Nanobody edits against a cupin domain

This site on a cupin type-2 domain-containing protein from Chloroflexota poses a mixed chemical problem. Aromatic rings lie among glutamates, aspartates and lysines, so a binder has to cover nonpolar surface without stranding charges away from water.

Target sequence: MVIKTLEEAKKMEPQYVWNIAEVVKNNPIPDDRKLTRTFLVDSKYCTALVVQAQPQKEPFIHIHKEHDEFLYILEGEGWAYIGDQKLEVKPGDLVYCPAGMEHGFFMPVKGVRLSIYGPPFDREHPDRVVPSGKDLV

Starting nanobody (VHH): QVQLVESGGGLVQAGGSLRLSCVVSGSISSINSVGWYRQAPGKQRELVAAIFSSGSIYYVDSVKGRFTISKDNAKKTVYLQMNSLKPEDTADYFCNLVLRTSRGLEVWGQGTQVTVSS

Predicted complex (target, then binder):
């Protein structure tokens, strides 16, 4: 949704402020899902969403060829894989995943992350390459 | 160079106990996390227990209440106390460290075999 003028904003009645804890409360991850994405906004330049993930048994590594991704950790502990590095992450950490670089997480506990993509993410043609071939869905 | 050497594995009857040790040698400036993994024949390696830098401890559900991870920083040793052992605990057990360096580094030991007979 792209808003160009105040008059357009008044007609569209868009949301500008989210409380992430309330987003999680209102969109709980189902027990039979490994991961869910709750999209908050697609702007001209970025996409913002909340990711909820069930405990993992193994790392999940992927690539976004044409998108930078920033992830703010709200809940969970574990490790981020960024290129050839493995780094512990915890609530309050910001993780930078450059376009074209292998990255992912291994969190053996439930996780909640705020994810921001730049440029906007195409949900119908997701820019996600999984070298192992095993996507989390 | 950092090396990990596990010991304490062996053959034990179901219901028995073993204590695994992982001695860290070499030059080491900082550690983010320490953990124990296991791998049974034909299966993928799984995280069994970890101590995070926060002090929080994780256990996989199948070992909760039976296994205890601990560390002794003075001895540079990580322990896994395994009580009430079951045949399904049979596996190679590996110690793991994640080091804080300019590039982040993960170090593994060579493993120690635990075999639990019924």
């Amino acid at each position: 949704m792209v808003i160009k003028t105040l008059e357009e904003a008044k007609k569209m009645e868009p949301q500008y402020v989210w409380n992430i804890a309330e987003v999680v409360k209102n969109n709980p991850i189902p027990d039979d899902r490994k991961l869910t994405r709750t999209f908050l906004v697609d702007s001209k330049y970025c996409t913002a969403l909340v990711v909820q993930a069930q405990p993992q048994k193994e790392p999940f590594i992927h690539i976004h060829k044409e998108h930078d991704e920033f992830l703010y950790i709200l809940e969970g502990e574990g490790w981020a894989y960024i290129g050839d590095q493995k780094l512990e992450v915890k609530p309050g950490d910001l993780v930078y995943c450059p376009a074209g670089m292998e990255h992912g997480f291994f969190m053996p506990v439930k996780g909640v992350r705020l994810s921001i993509y730049g440029p906007p993410f195409d949900r119908e043609h997701p820019d996600r390459v999984v070298p192992s071939g095993k996507d989390l869905v | 160079q950092v090396q990990l050497v596990e010991s304490g594995g062996g053959l034990v009857q179901a219901g028995g106990s073993l204590r695994l040790s992982c001695v860290v040698s070499g030059s080491i400036s900082s550690i983010n996390s320490v953990g124990w993994y296991r791998q049974a024949p034909g299966k993928q390696r799984e995280l069994v227990a970890a101590i995070f830098s926060s002090g929080s401890i994780y256990y996989v559900d199948s070992v909760k209440g039976r296994f205890t991870i601990s560390k002794d920083n003075a001895k540079k040793t990580v322990y896994l106390q395994m009580n009430s052992l079951k045949p399904e605990d049979t596996a190679d057990y590996f110690c793991n460290l994640v080091l804080r360096t300019s590039r982040g580094l993960e170090v593994w030991g060579q493993g120690t075999q635990v075999t639990v007979s019924s």

Numbering runs sequentially along each chain and follows no antibody scheme. All structures and binding effects here are computed rather than measured.

At the start, the binder's framework and all three CDR loops gather around target Trp79. CDR2 also hydrogen-bonds to target Glu77 and Glu88, while CDR3 forms salt bridges with target Asp84 and Lys86. Each trial edits the working design, meaning the best binder so far, and is compared with it.

Trial 1 changes phenylalanine 52 to leucine in CDR2, and the prediction is a large impairment. The ring lies against target Glu77, Gly78, Trp79 and Glu88, whereas the leucine variant cannot be placed reliably. A branched side chain presumably cannot replace that broad, flat surface.

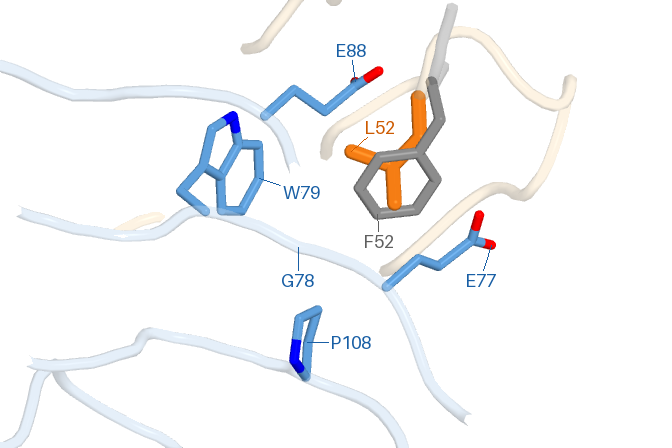
Phenylalanine 52 to leucine near target Glu77, Trp79 and Glu88, with the old side chain gray, the new one orange and target residues blue. Here and below, any dashes link polar atoms that lie close in one sampled model; the discussion ignores those that don't recur across predictions.

Trial 2 combines serine 53 to threonine in CDR2 with leucine 105 to lysine and glutamate 106 to aspartate in CDR3. The predicted interaction is strengthened, and this becomes the working design. Threonine keeps the hydrogen bonds to target Glu88, and aspartate keeps the salt bridge to target Lys86. Lysine grazes target Lys86, as leucine does, and also target Asp84. These similar contacts do not single out one edit.

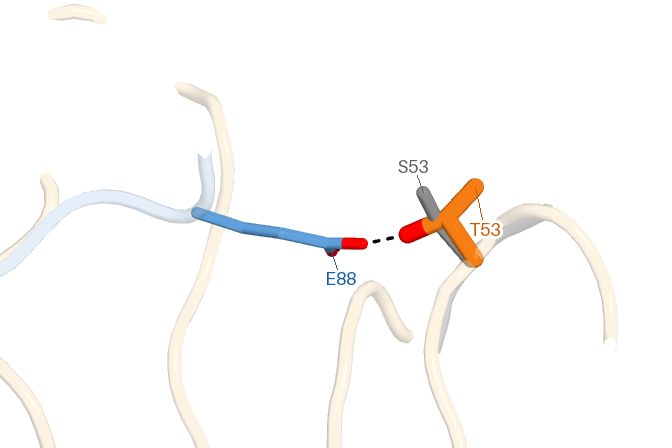
Serine 53 to threonine beside target Glu88.

Trial 3 makes three CDR2 edits: phenylalanine 52 to leucine, threonine 53 to isoleucine and tyrosine 58 to phenylalanine. Modelled affinity is far lower. Leucine still meets target Trp79 but trades Gly78 and Glu88 for Pro108. Isoleucine loses the hydrogen bonds to target Glu88, its backbone bonding to Glu77 instead, while the ring at 58 stays on target Pro108. The edits at 52 and 53 are the likelier causes.

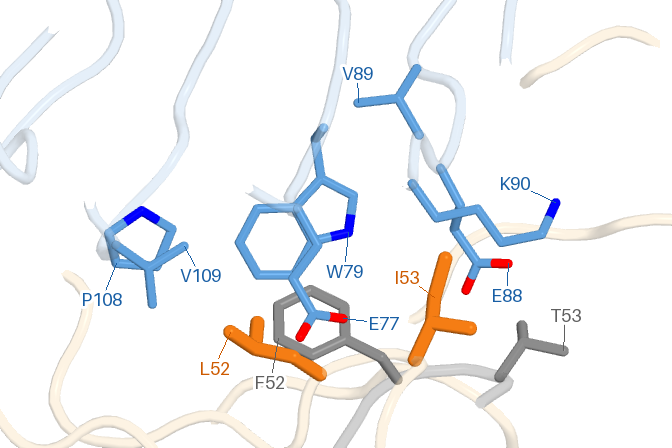
Phenylalanine 52 to leucine and threonine 53 to isoleucine near target Glu77, Trp79 and Glu88.

With valine 98 to leucine, glycine 104 to tyrosine and aspartate 106 to arginine in CDR3, the trial 4 complex is predicted to be much looser. No dependable arrangement emerges. In the working design, valine rests on target Trp79 and Lys86, and glycine's backbone bonds to target Gln85 and Lys86. Added bulk may disrupt this fit, and arginine may repel the lysine that aspartate pairs with.

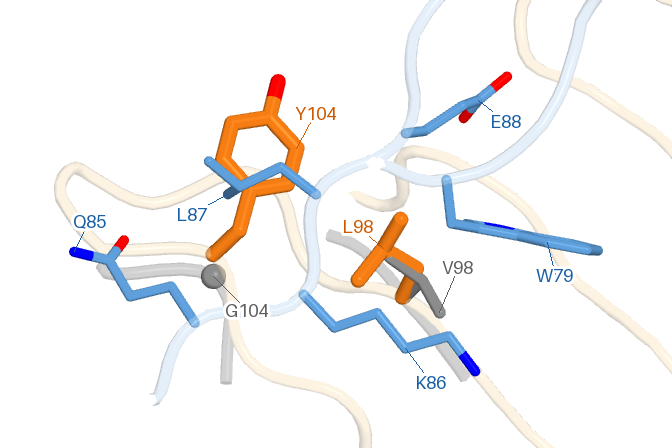
Glycine 104 to tyrosine and valine 98 to leucine, overlaid on the earlier pose near target Trp79, Gln85 and Lys86.

Trial 5 changes phenylalanine 52 to glutamine, valine 98 to alanine and arginine 103 to histidine, for a severe predicted impairment. The variant's position is uncertain. The CDR3 arginine only brushes target Gln85, so losing two nonpolar contacts with target Trp79 is the more plausible explanation.

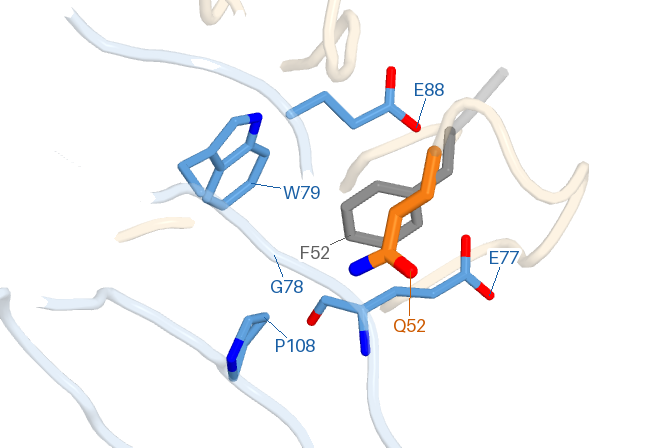
Phenylalanine 52 to glutamine, overlaid on the earlier pose near target Gly78 and Trp79.

In trial 6, asparagine 32 to serine in CDR1 strengthens the computed interaction and is carried forward. Asparagine presses against target Glu88, which serine hardly reaches. The smaller residue may ease crowding around a glutamate that other binder residues also engage.

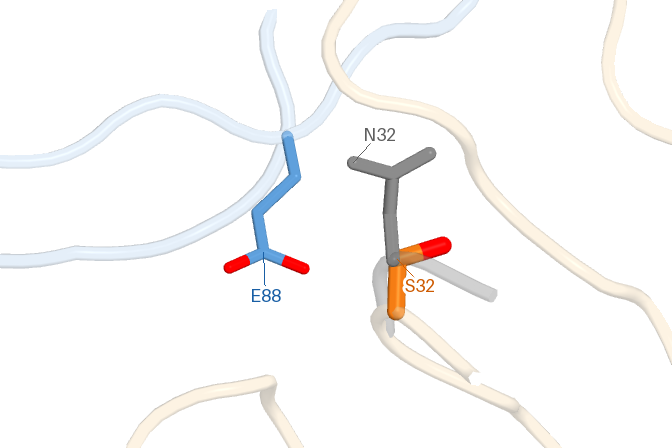
Asparagine 32 to serine beside target Glu88.

Trial 7 changes valine 34 to asparagine, phenylalanine 52 to tryptophan and arginine 100 to tyrosine. Expected affinity is far lower, and the variant has no trustworthy placement. The CDR1 valine has no steady target contact, but the CDR3 arginine bonds to the backbone of target Glu88 and forms a salt bridge with target Asp93. Tyrosine cannot supply that charge, and tryptophan may be too large for position 52.

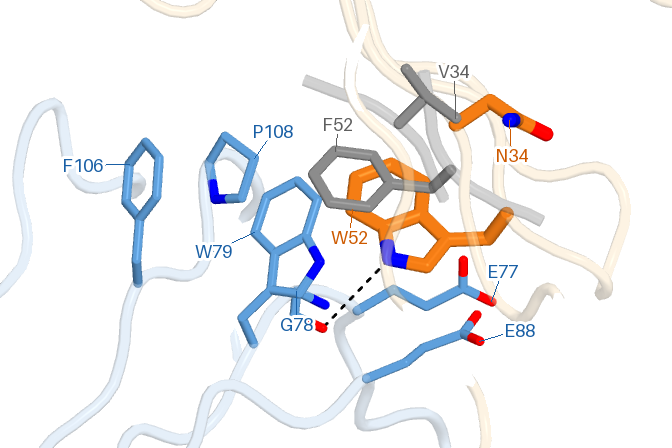
Phenylalanine 52 to tryptophan and valine 34 to asparagine, with target Glu77, Trp79 and Glu88.

With serine 32 to asparagine, tyrosine 58 to phenylalanine and valine 98 to methionine, the trial 8 complex is modelled as far more loosely bound. Its geometry is unresolved. The first edit undoes an earlier gain, the second removes a hydroxyl from the ring on target Pro108, and methionine may overfill valine's space against target Trp79, Lys86 and Leu87.

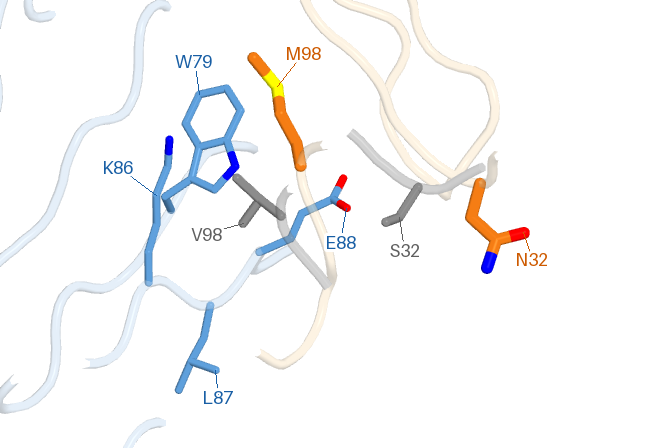
Valine 98 to methionine and serine 32 to asparagine near target Trp79, Lys86 and Glu88.

Trial 9 returns threonine 53 to serine, lysine 105 to leucine and aspartate 106 to glutamate, and the prediction is an impairment. The hydrogen bonds to target Glu88 and the salt bridge to target Lys86 survive. However, threonine's packing against that glutamate disappears, as does a hydrogen bond from binder Asn96 to target Lys86, and either loss could contribute.

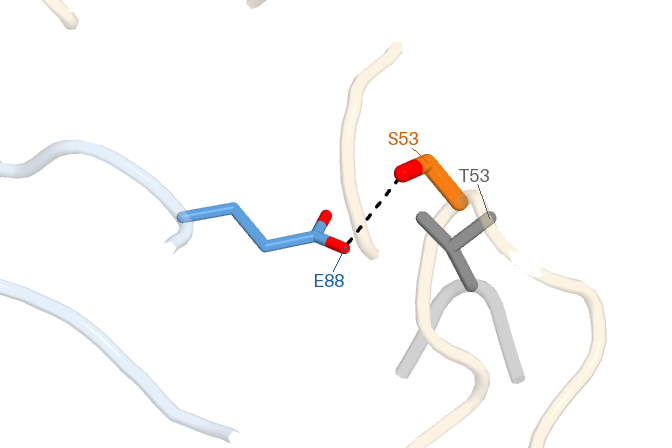
Threonine 53 to serine beside target Glu88.

In trial 10, aspartate 106 to glutamate alone weakens the predicted interaction. Both acids lie against target Lys86 and pair with its charge, so the contacts do not explain the difference. The shorter side chain may hold that lysine in a better position.

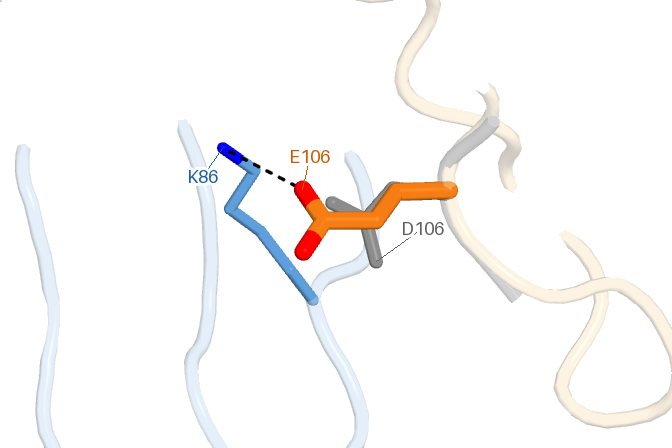
Aspartate 106 to glutamate beside target Lys86.

Trial 11 changes valine 34 to isoleucine in CDR1. Computed affinity is higher, and the edit joins the working design. Neither residue touches the target steadily, though binder Lys105 now settles against target Asp84. The effect is probably indirect, perhaps through packing within the nanobody.

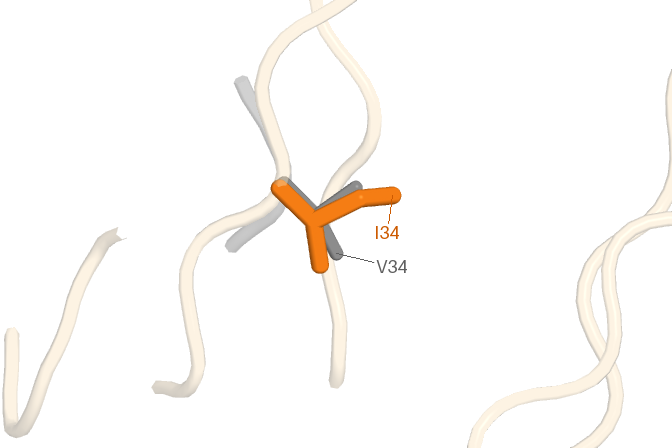
Valine 34 to isoleucine, with no target residue near enough to draw.

With tyrosine 58 to valine in CDR2, the trial 12 complex is expected to be much less tightly bound. Tyrosine covers target Pro108, whereas valine meets target Glu77, and the backbone bond between binder Gly104 and target Lys86 is lost. Aromatic rings stack well on proline, and removing this one may let the binder shift.

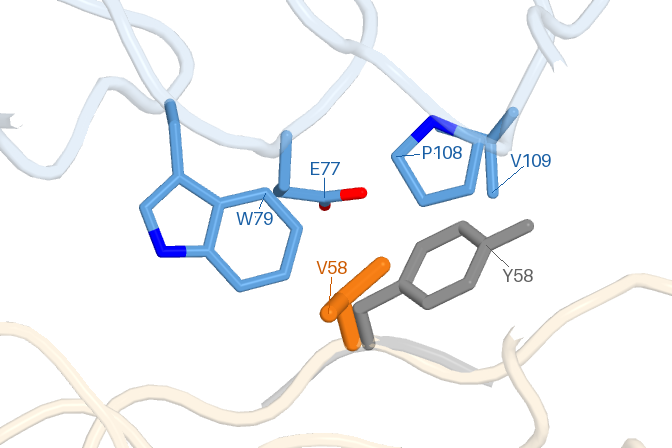
Tyrosine 58 to valine near target Glu77 and Pro108, with the old binder overlaid on the new pose.

Trial 13 changes serine 33 to phenylalanine, serine 54 to glutamine and leucine 99 to valine, one in each CDR, for a large predicted impairment. No credible docking results. Binder Ser33 normally hydrogen-bonds to target Trp79 and Glu88, and binder Ser54 to target Glu77, so larger residues may not fit. Valine might also disturb the backbone pairing between binder Leu99 and target Glu88.

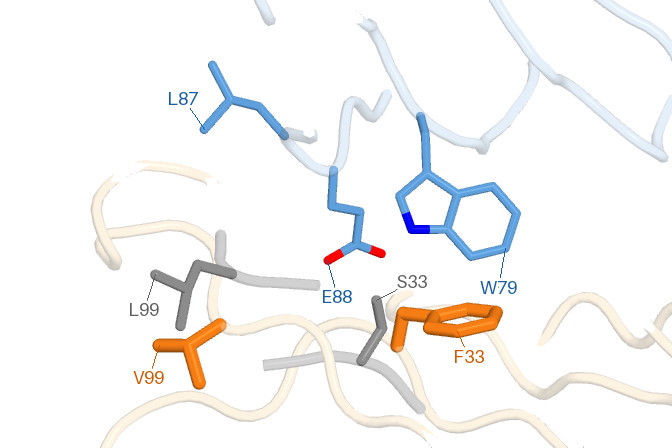
Serine 33 to phenylalanine and leucine 99 to valine near target Trp79, Leu87 and Glu88.

In trial 14, with serine 32 to arginine, phenylalanine 52 to tyrosine and valine 98 to glutamate, the modelled interaction is greatly weakened. The new contacts cannot be established. Arginine may crowd target Glu88, tyrosine adds a hydroxyl to a closely packed ring, and glutamate would bring charge against target Trp79 and Leu87. Any of these could be responsible.

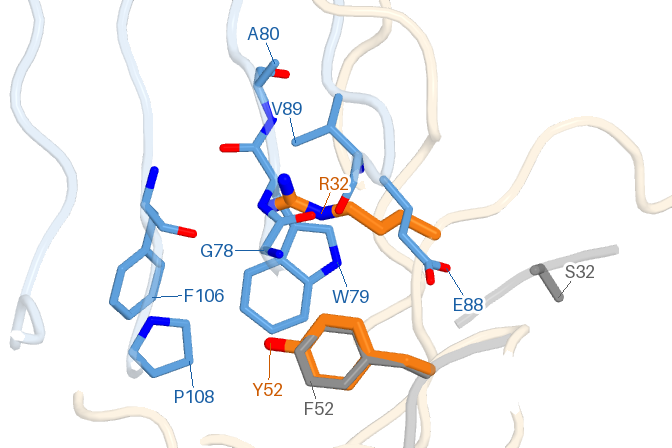
Phenylalanine 52 to tyrosine and serine 32 to arginine, overlaid on the earlier pose near target Trp79 and Glu88.

Trial 15 changes isoleucine 31 to serine in CDR1, and serine 56 to arginine and tyrosine 58 to valine in CDR2. Predicted affinity is about the same, and the working design stands. Position 31 has no steady contact either way. Arginine replaces a hydrogen bond to target Glu77 with a salt bridge and reaches target Val109, while valine here stays on target Pro108. Arginine may offset the cost of valine, though it is not tested alone.

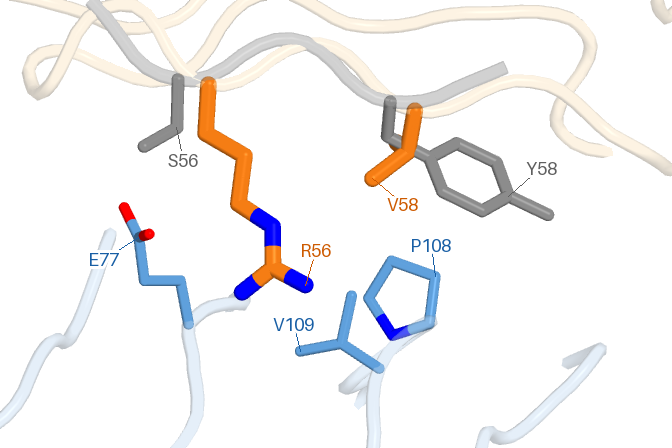
Serine 56 to arginine and tyrosine 58 to valine near target Glu77, Pro108 and Val109.

With serine 54 to threonine in CDR2, the trial 16 complex is computed to be far more loosely bound. Threonine keeps the hydrogen bond to target Glu77 and adds contact with target Lys90, but binder Gly104 loses its backbone bond to target Gln85. The extra methyl group may nudge the binder out of alignment.

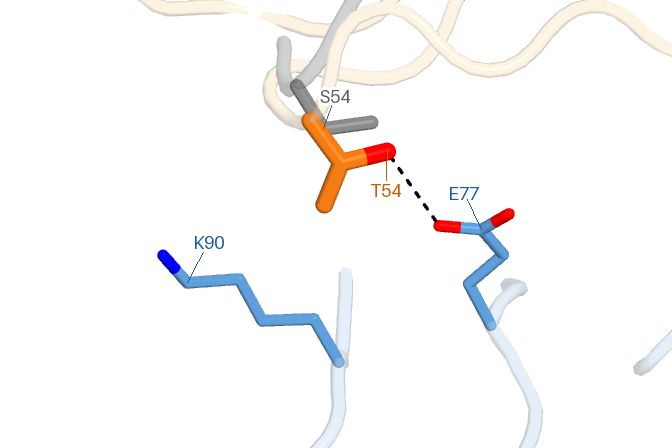
Serine 54 to threonine near target Glu77 and Lys90.

The best design overall comes from trial 11 and is predicted to bind far better than the start. It carries asparagine 32 to serine, valine 34 to isoleucine, serine 53 to threonine, leucine 105 to lysine and glutamate 106 to aspartate.

Final sequence: QVQLVESGGGLVQAGGSLRLSCVVSGSISSISSIGWYRQAPGKQRELVAAIFTSGSIYYVDSVKGRFTISKDNAKKTVYLQMNSLKPEDTADYFCNLVLRTSRGKDVWGQGTQVTVSS

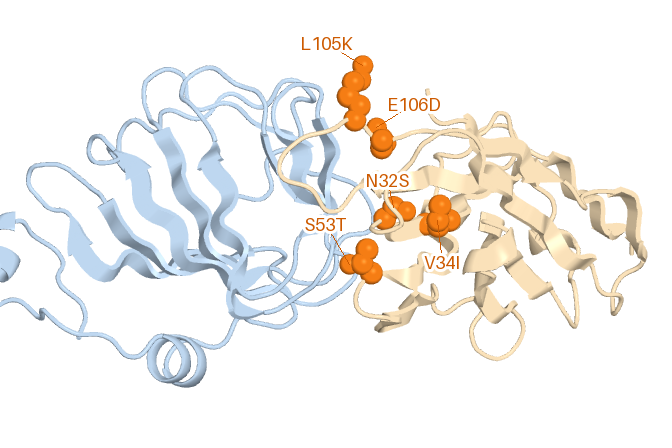
The final complex, with the target pale blue, the binder pale orange and side chains that differ from the start as orange spheres.

The predictions favor a binder that covers target Trp79 with nonpolar Leu47, Ala50, Phe52 and Val98, and target Pro108 with Tyr58. Around that core, small hydroxyl residues at binder positions 33, 53, 54 and 56 engage target Glu77 and Glu88. In CDR3, Leu99 and Gly104 pair with the target's backbone, while Arg100 and Asp106 meet opposite charges on target Asp93 and Lys86. Serine is preferred at binder position 32 and isoleucine at 34. The edits to avoid are leucine at 52, threonine at 54, glutamate at 106 and valine at 58 on its own. Other replacements at 52 and 98, and bulk at 33 or 104, also look unfavorable, although that evidence comes only from combined edits.